User: What surface of the target does this binder cover? The target is a head decoration protein from Hyphomicrobiales, and the design is a 74-residue minibinder.

Target: MTAADTPTAAIARLEGALARRGETVTIRRYTAATGTPRPKTDVAGIKAHVRAVRADELVGSITQNDSKVIMSPTGISALLPLRKGDKVLVADAEKNVEFASHIRVQDVLVRIELTVTG

Starting binder: EYRFRDGSRLFLRRVDGVTFLVVRAPDGRTFIVPLLRAGRGARRIARRVARYVREHVREPLTARALPRIVRRLQ

Advisor: It covers the target strand from Lys40 to Lys47, the loop from Thr74 to Ala78, and nearby Asp92. The binder's fourth strand pairs with that target strand through backbone hydrogen bonds, its second and third strands meet the loop, and its second helix lies alongside. All structures and binding outcomes here come from computer models, not measurements. Each round is compared with the baseline, the best design so far.

User: How does the variant with F20R and P67M stack up against the baseline?

Advisor: Far behind it in predicted binding. In the baseline, binder Phe20 rests on target Gly75 and Ala78, and binder Pro67 on target Ala44 and Gly45. The variant has no reliable bound arrangement, and this round cannot separate the two replacements.

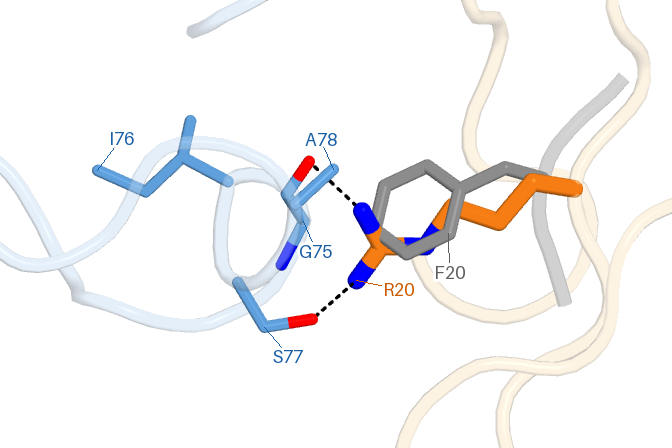
F20R is shown with the old side chain gray, the new one orange, and target Gly75 through Ala78 blue. Dashes in these pictures mark polar contacts in a single prediction; the discussion ignores those that don't recur across predictions.

User: If the binder carried I32V, would binding get stronger?

Advisor: No, it is predicted to weaken sharply. Binder Ile32, in the fourth strand, touches target Thr41 and Val43. Valine keeps the Val43 contact and the backbone bonds to target Asp42 and Ala44, but loses Thr41. Being a carbon smaller, it may fill this space too poorly.

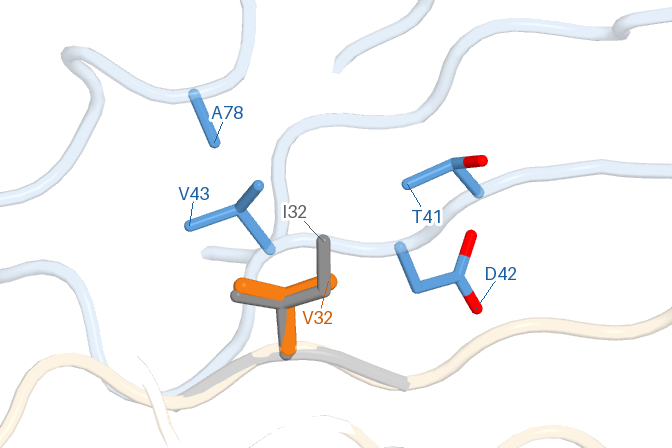
I32V is shown with target Thr41, Asp42, Val43 and Ala78.

User: Does T30S hurt or help binding?

Advisor: It hurts, according to the prediction. Like binder Thr30, serine makes backbone bonds with target Lys40 and Asp42 and touches Thr41, so the contacts don't explain the drop. Threonine's branched side chain may support the strand shape better.

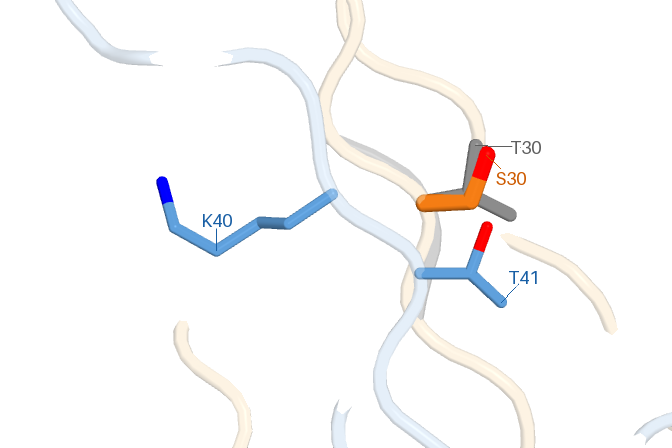
T30S appears beside target Lys40 and Thr41.

User: How does V15A compare with the baseline?

Advisor: It falls behind in modelled binding. Binder Val15, in the second strand, lies against target Ser77 and hydrogen-bonds to it through its backbone, whereas alanine hardly reaches it. Binder Phe20 also loses target Ala78. New contacts form elsewhere, but apparently don't make up for a looser fit at this loop.

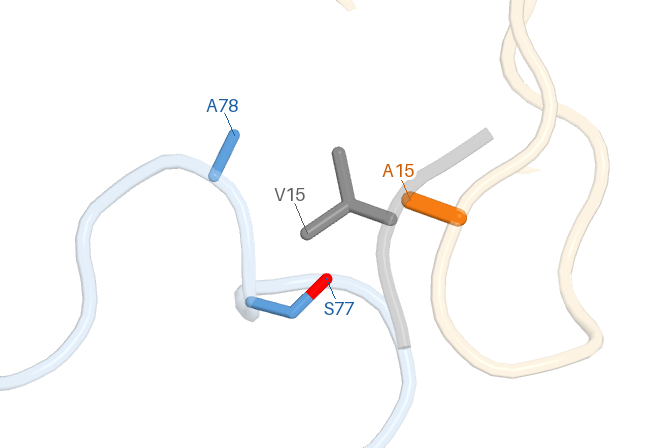
V15A is drawn with target Ser77 and Ala78.

User: Would R29T strengthen binding?

Advisor: No, it is expected to weaken instead. Binder Arg29, early in the fourth strand, touches target Pro37, while threonine touches target Lys40. The backbone bond from binder Gly28 to Lys40 disappears, as does binder Asp16's contact with target Ser77. Threonine seems to offer too little in return.

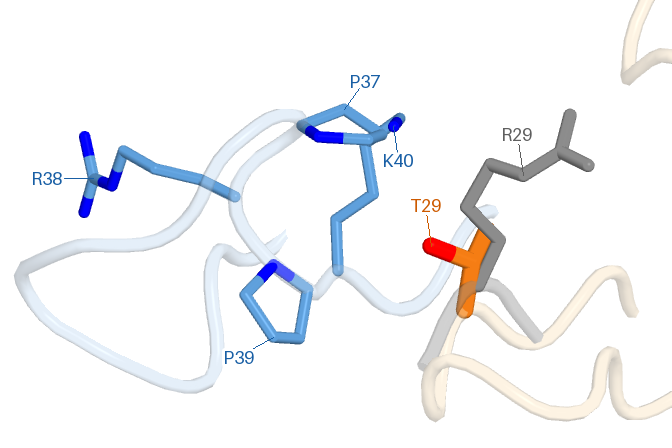
R29T is shown near target Pro37 through Lys40.

User: Say whether F20R alone hurts or helps.

Advisor: It hurts predicted binding badly, leaving no dependable placement on the target. Phenylalanine on the binder's third strand offers a flat, nonpolar face to the target's small Gly75 and Ala78. Flexible, charged arginine probably suits that patch poorly, and it does this damage without P67M.

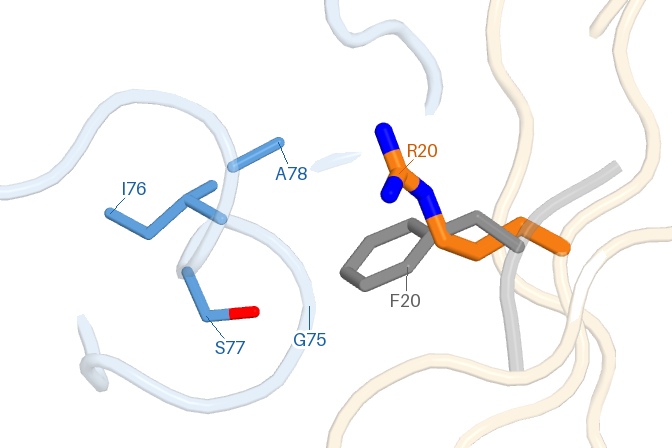
F20R appears with target Gly75, Ile76, Ser77 and Ala78.

User: Where does F20R with T30V stand against the baseline?

Advisor: Far behind, as modelled. Binder Phe20 and Thr30 normally meet the target's loop and strand respectively, but this variant cannot be placed with confidence. Since F20R alone does the same, the round says little about valine at position 30.

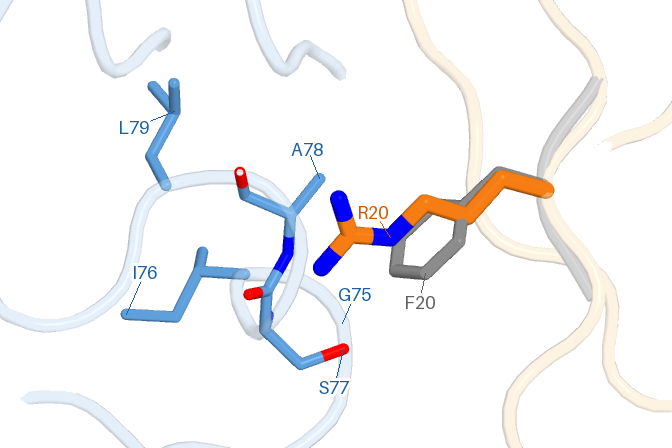
F20R, laid onto the baseline's pose, is shown with target Gly75 through Leu79.

User: With D27S, would the binder hold on more tightly?

Advisor: No, predicted binding stays about the same. Binder Asp27, in a loop, touches target Pro37, which serine only grazes. Meanwhile, binder Arg29 gains a salt bridge to target Asp42 but approaches the target's positive Arg28 and Lys40. These effects may cancel, and the replacement is not kept.

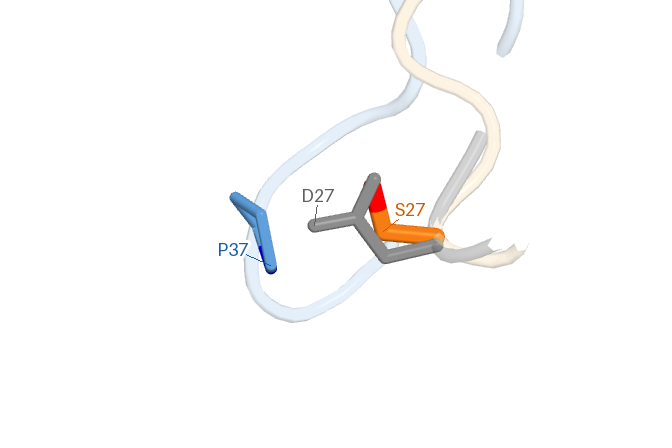
D27S is drawn beside target Pro37.

User: Is R64N a help or a hindrance?

Advisor: A hindrance, by the prediction. Binder Arg64, on the second helix, forms a salt bridge with target Asp92. Short, neutral asparagine scarcely reaches it, and binder Asp16 also loses target Ser77. The missing charge pair is a likely cause.

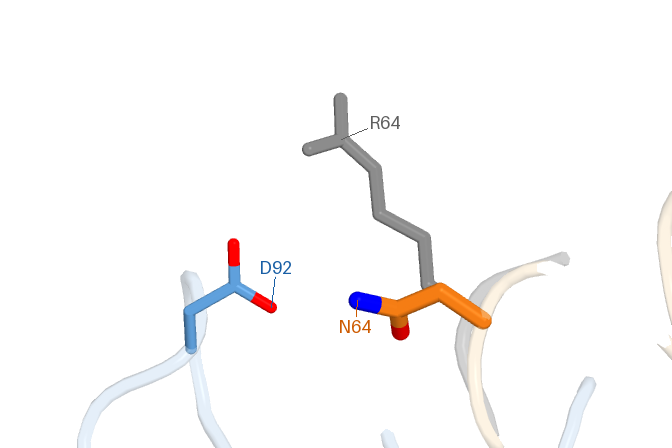
R64N is shown with target Asp92.

User: How does V33E fare against the baseline?

Advisor: It trails far behind in computed binding. Binder Val33 only brushes target Ala44, yet the variant has no trustworthy bound position, so direct contacts don't explain it. A charge here might disturb the binder's own fold around the pairing strand.

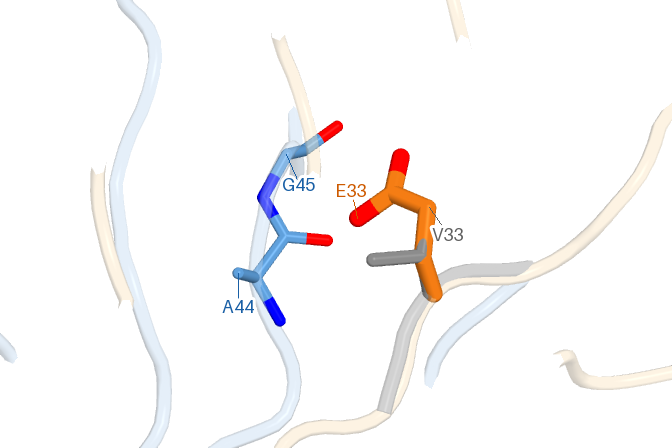
V33E, overlaid on the baseline's pose, appears with target Ala44 and Gly45.

User: If the binder carried R64K, would binding improve?

Advisor: No, it is expected to stay about level. Lysine lies against target Asp92 and preserves the salt bridge. Set beside the asparagine result, this suggests that a long, positive side chain is what counts. The baseline keeps Arg64.

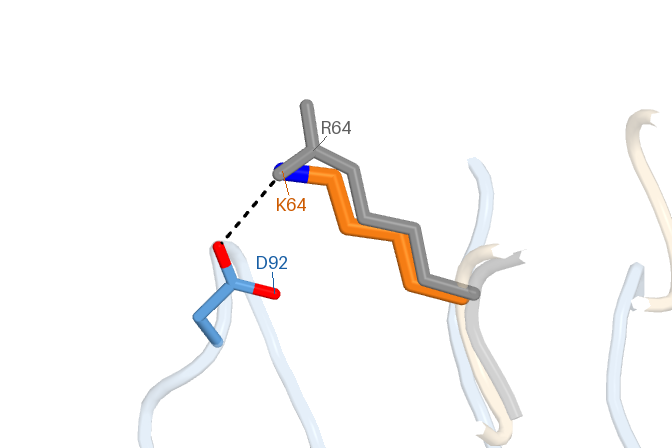
R64K is drawn with target Asp92.

User: Do F31E and R64E together hurt or help?

Advisor: They hurt greatly in the prediction, and no convincing complex emerges. Binder Phe31 sits at the fringe of target Asp42, and binder Arg64 pairs with target Asp92. Each glutamate could therefore meet a like charge, but neither can be blamed individually.

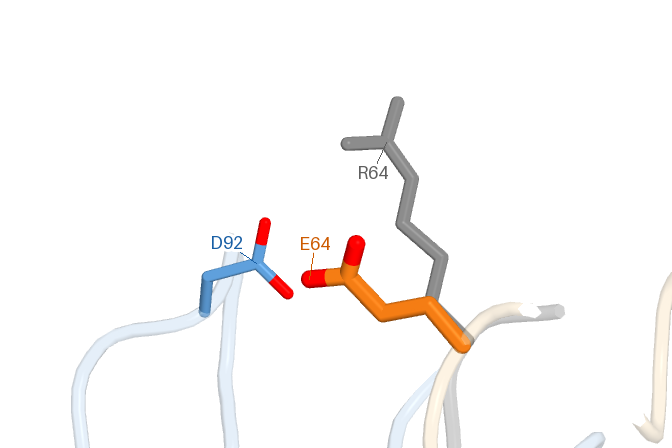
R64E, placed on the baseline's pose, is shown with target Asp92.

User: How does T30N measure up to the baseline?

Advisor: It comes in behind on predicted binding. Asparagine keeps binder Thr30's backbone bonds and its contact with target Thr41, and even adds a hydrogen bond to Thr41. The contacts don't account for the loss, but asparagine, like serine, favors strands less than threonine does, which may matter more.

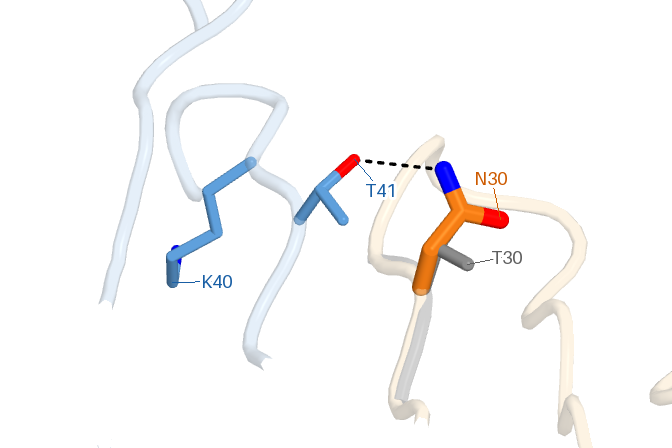
T30N appears with target Lys40 and Thr41.

User: Would R29D make binding stronger?

Advisor: Yes, it is predicted to get stronger. Where binder Arg29 touches target Pro37, aspartate forms a salt bridge with target Lys40 and a hydrogen bond to its backbone. Binder Phe31 also settles against target Asp42. Binder Gly28 loses its backbone bond to Lys40, just as with threonine, so the new charge pair and hydrogen bond plausibly make the difference. R29D joins the baseline.

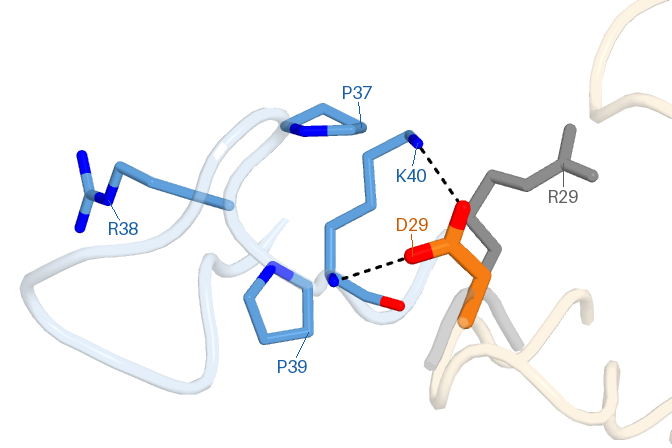
R29D is shown with target Pro37, Arg38, Pro39 and Lys40.

User: Say whether F31M with P67V hurts or helps.

Advisor: The pair helps modelled binding. Binder Met31 has less contact with target Asp42 than phenylalanine does, while binder Val67 covers target Ala44 and Gly45 as proline does. Binder Val15 gains target Ala78, and binder Ala63 loses Asp42. Valine may fit the helix or those small target residues better, but the credit cannot be divided. Both replacements are carried forward.

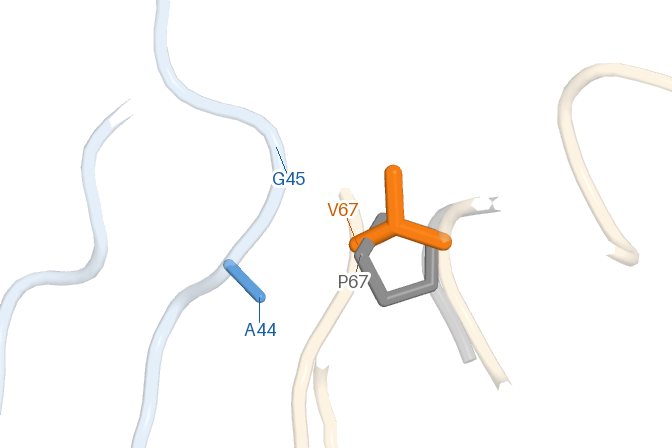
P67V is drawn with target Ala44 and Gly45.

User: How does R48E stack up against this baseline?

Advisor: Roughly level in the prediction. Position 48, on the binder's first helix, has no lasting target contact as either residue, which probably explains why reversing its charge matters little. Binder Val15 loses target Ala78 at no evident cost. Arg48 stays.

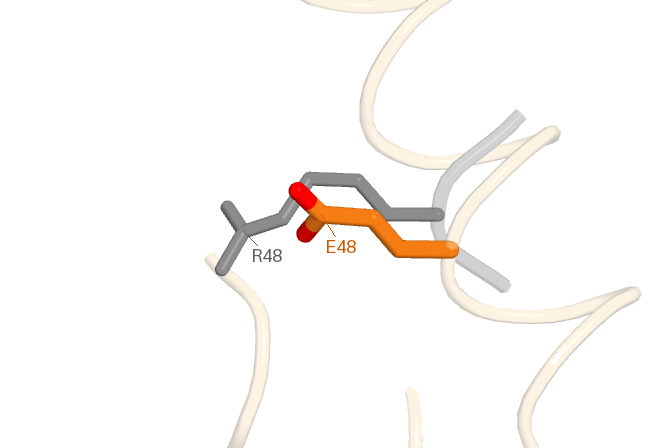
R48E is shown with no target residue close enough to draw.

User: If the binder carried I32L, would binding get stronger?

Advisor: Yes, computed binding strengthens. Leucine retains the backbone bonds to target Asp42 and Ala44 and the contact with Val43. It gives up isoleucine's contacts with target Thr41 and Ala78, and binder Val15 loses Ala78 too, so the contacts don't explain the gain. Valine at position 32 also loses Thr41, in an earlier baseline and with the opposite outcome, so leucine's size and shape may be what matters. I32L enters the baseline.

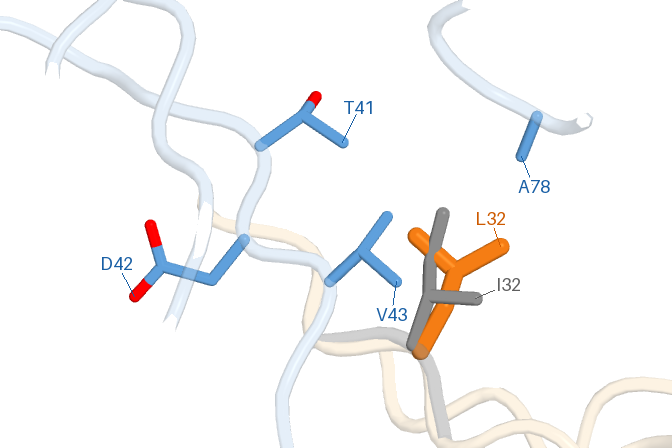
I32L appears with target Thr41, Asp42, Val43 and Ala78.

User: Does D16N hurt or help?

Advisor: Neither, as predicted. Binder Asp16, in a loop, rests against target Ser77, while asparagine makes only glancing contact. That contact seems to contribute little by itself, and Asp16 remains.

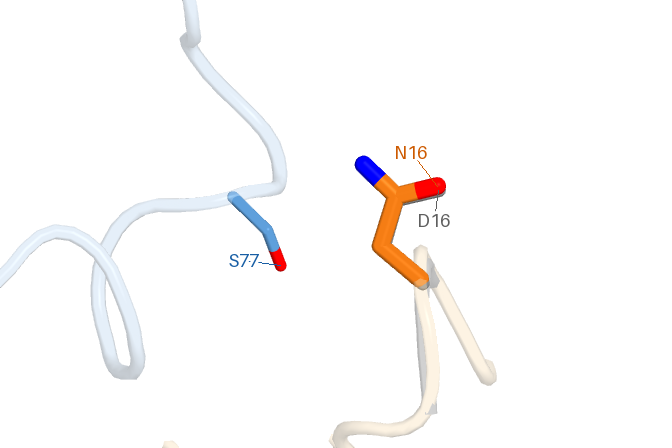
D16N is drawn beside target Ser77.

User: How does R71M compare with the baseline?

Advisor: About even in modelled binding. Binder Arg71, on the second helix, hydrogen-bonds to target Thr24, and methionine makes no consistent contact. The bond may be worth little because water can take its place. The baseline is unchanged.

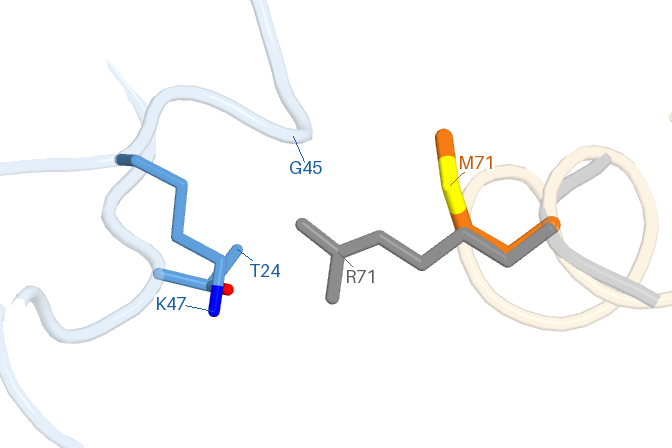
R71M is shown with target Thr24, Gly45 and Lys47.

User: Which design is best overall?

Advisor: The one carrying R29D, F31M, I32L and P67V. It is predicted to bind far better than the starting design, with a confidently modelled interface.

Final binder: EYRFRDGSRLFLRRVDGVTFLVVRAPDGDTMLVPLLRAGRGARRIARRVARYVREHVREPLTARALVRIVRRLQ

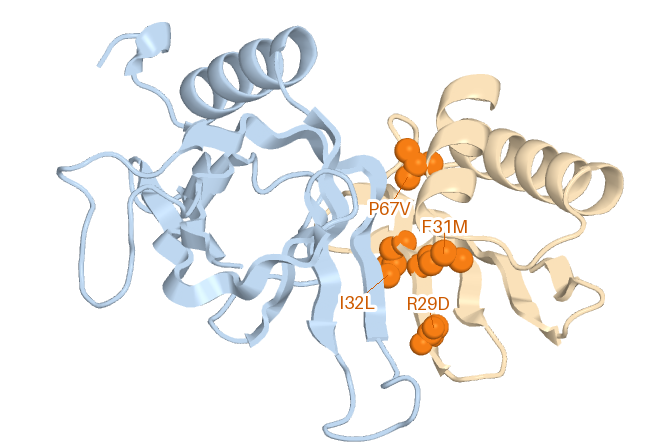
The whole complex shows the target in pale blue and the binder in pale orange, with side chains that differ from the start as orange spheres.

User: What does this target want from a binder?

Advisor: The predictions favor a binder strand paired with the backbone of target Lys40, Asp42 and Ala44. Along it, they prefer aspartate at binder position 29 to meet Lys40, threonine at 30 against target Thr41, and leucine at 32 against target Val43.

Around that strand, they favor binder Val15 and Phe20 as nonpolar cover for the target's Gly75 to Ala78 loop, and arginine or lysine at binder position 64 for target Asp92. Binder Met31 and Val67 are supported only as a pair. The replacements at binder positions 16, 27, 48 and 71 make little predicted difference.

The predictions argue against arginine at binder position 20, glutamate at 33, smaller side chains at 15 or 32, threonine at 29, serine or asparagine at 30, and losing the positive charge at 64. They appear to reward side chains of suitable shape and charge more than they reward extra contacts.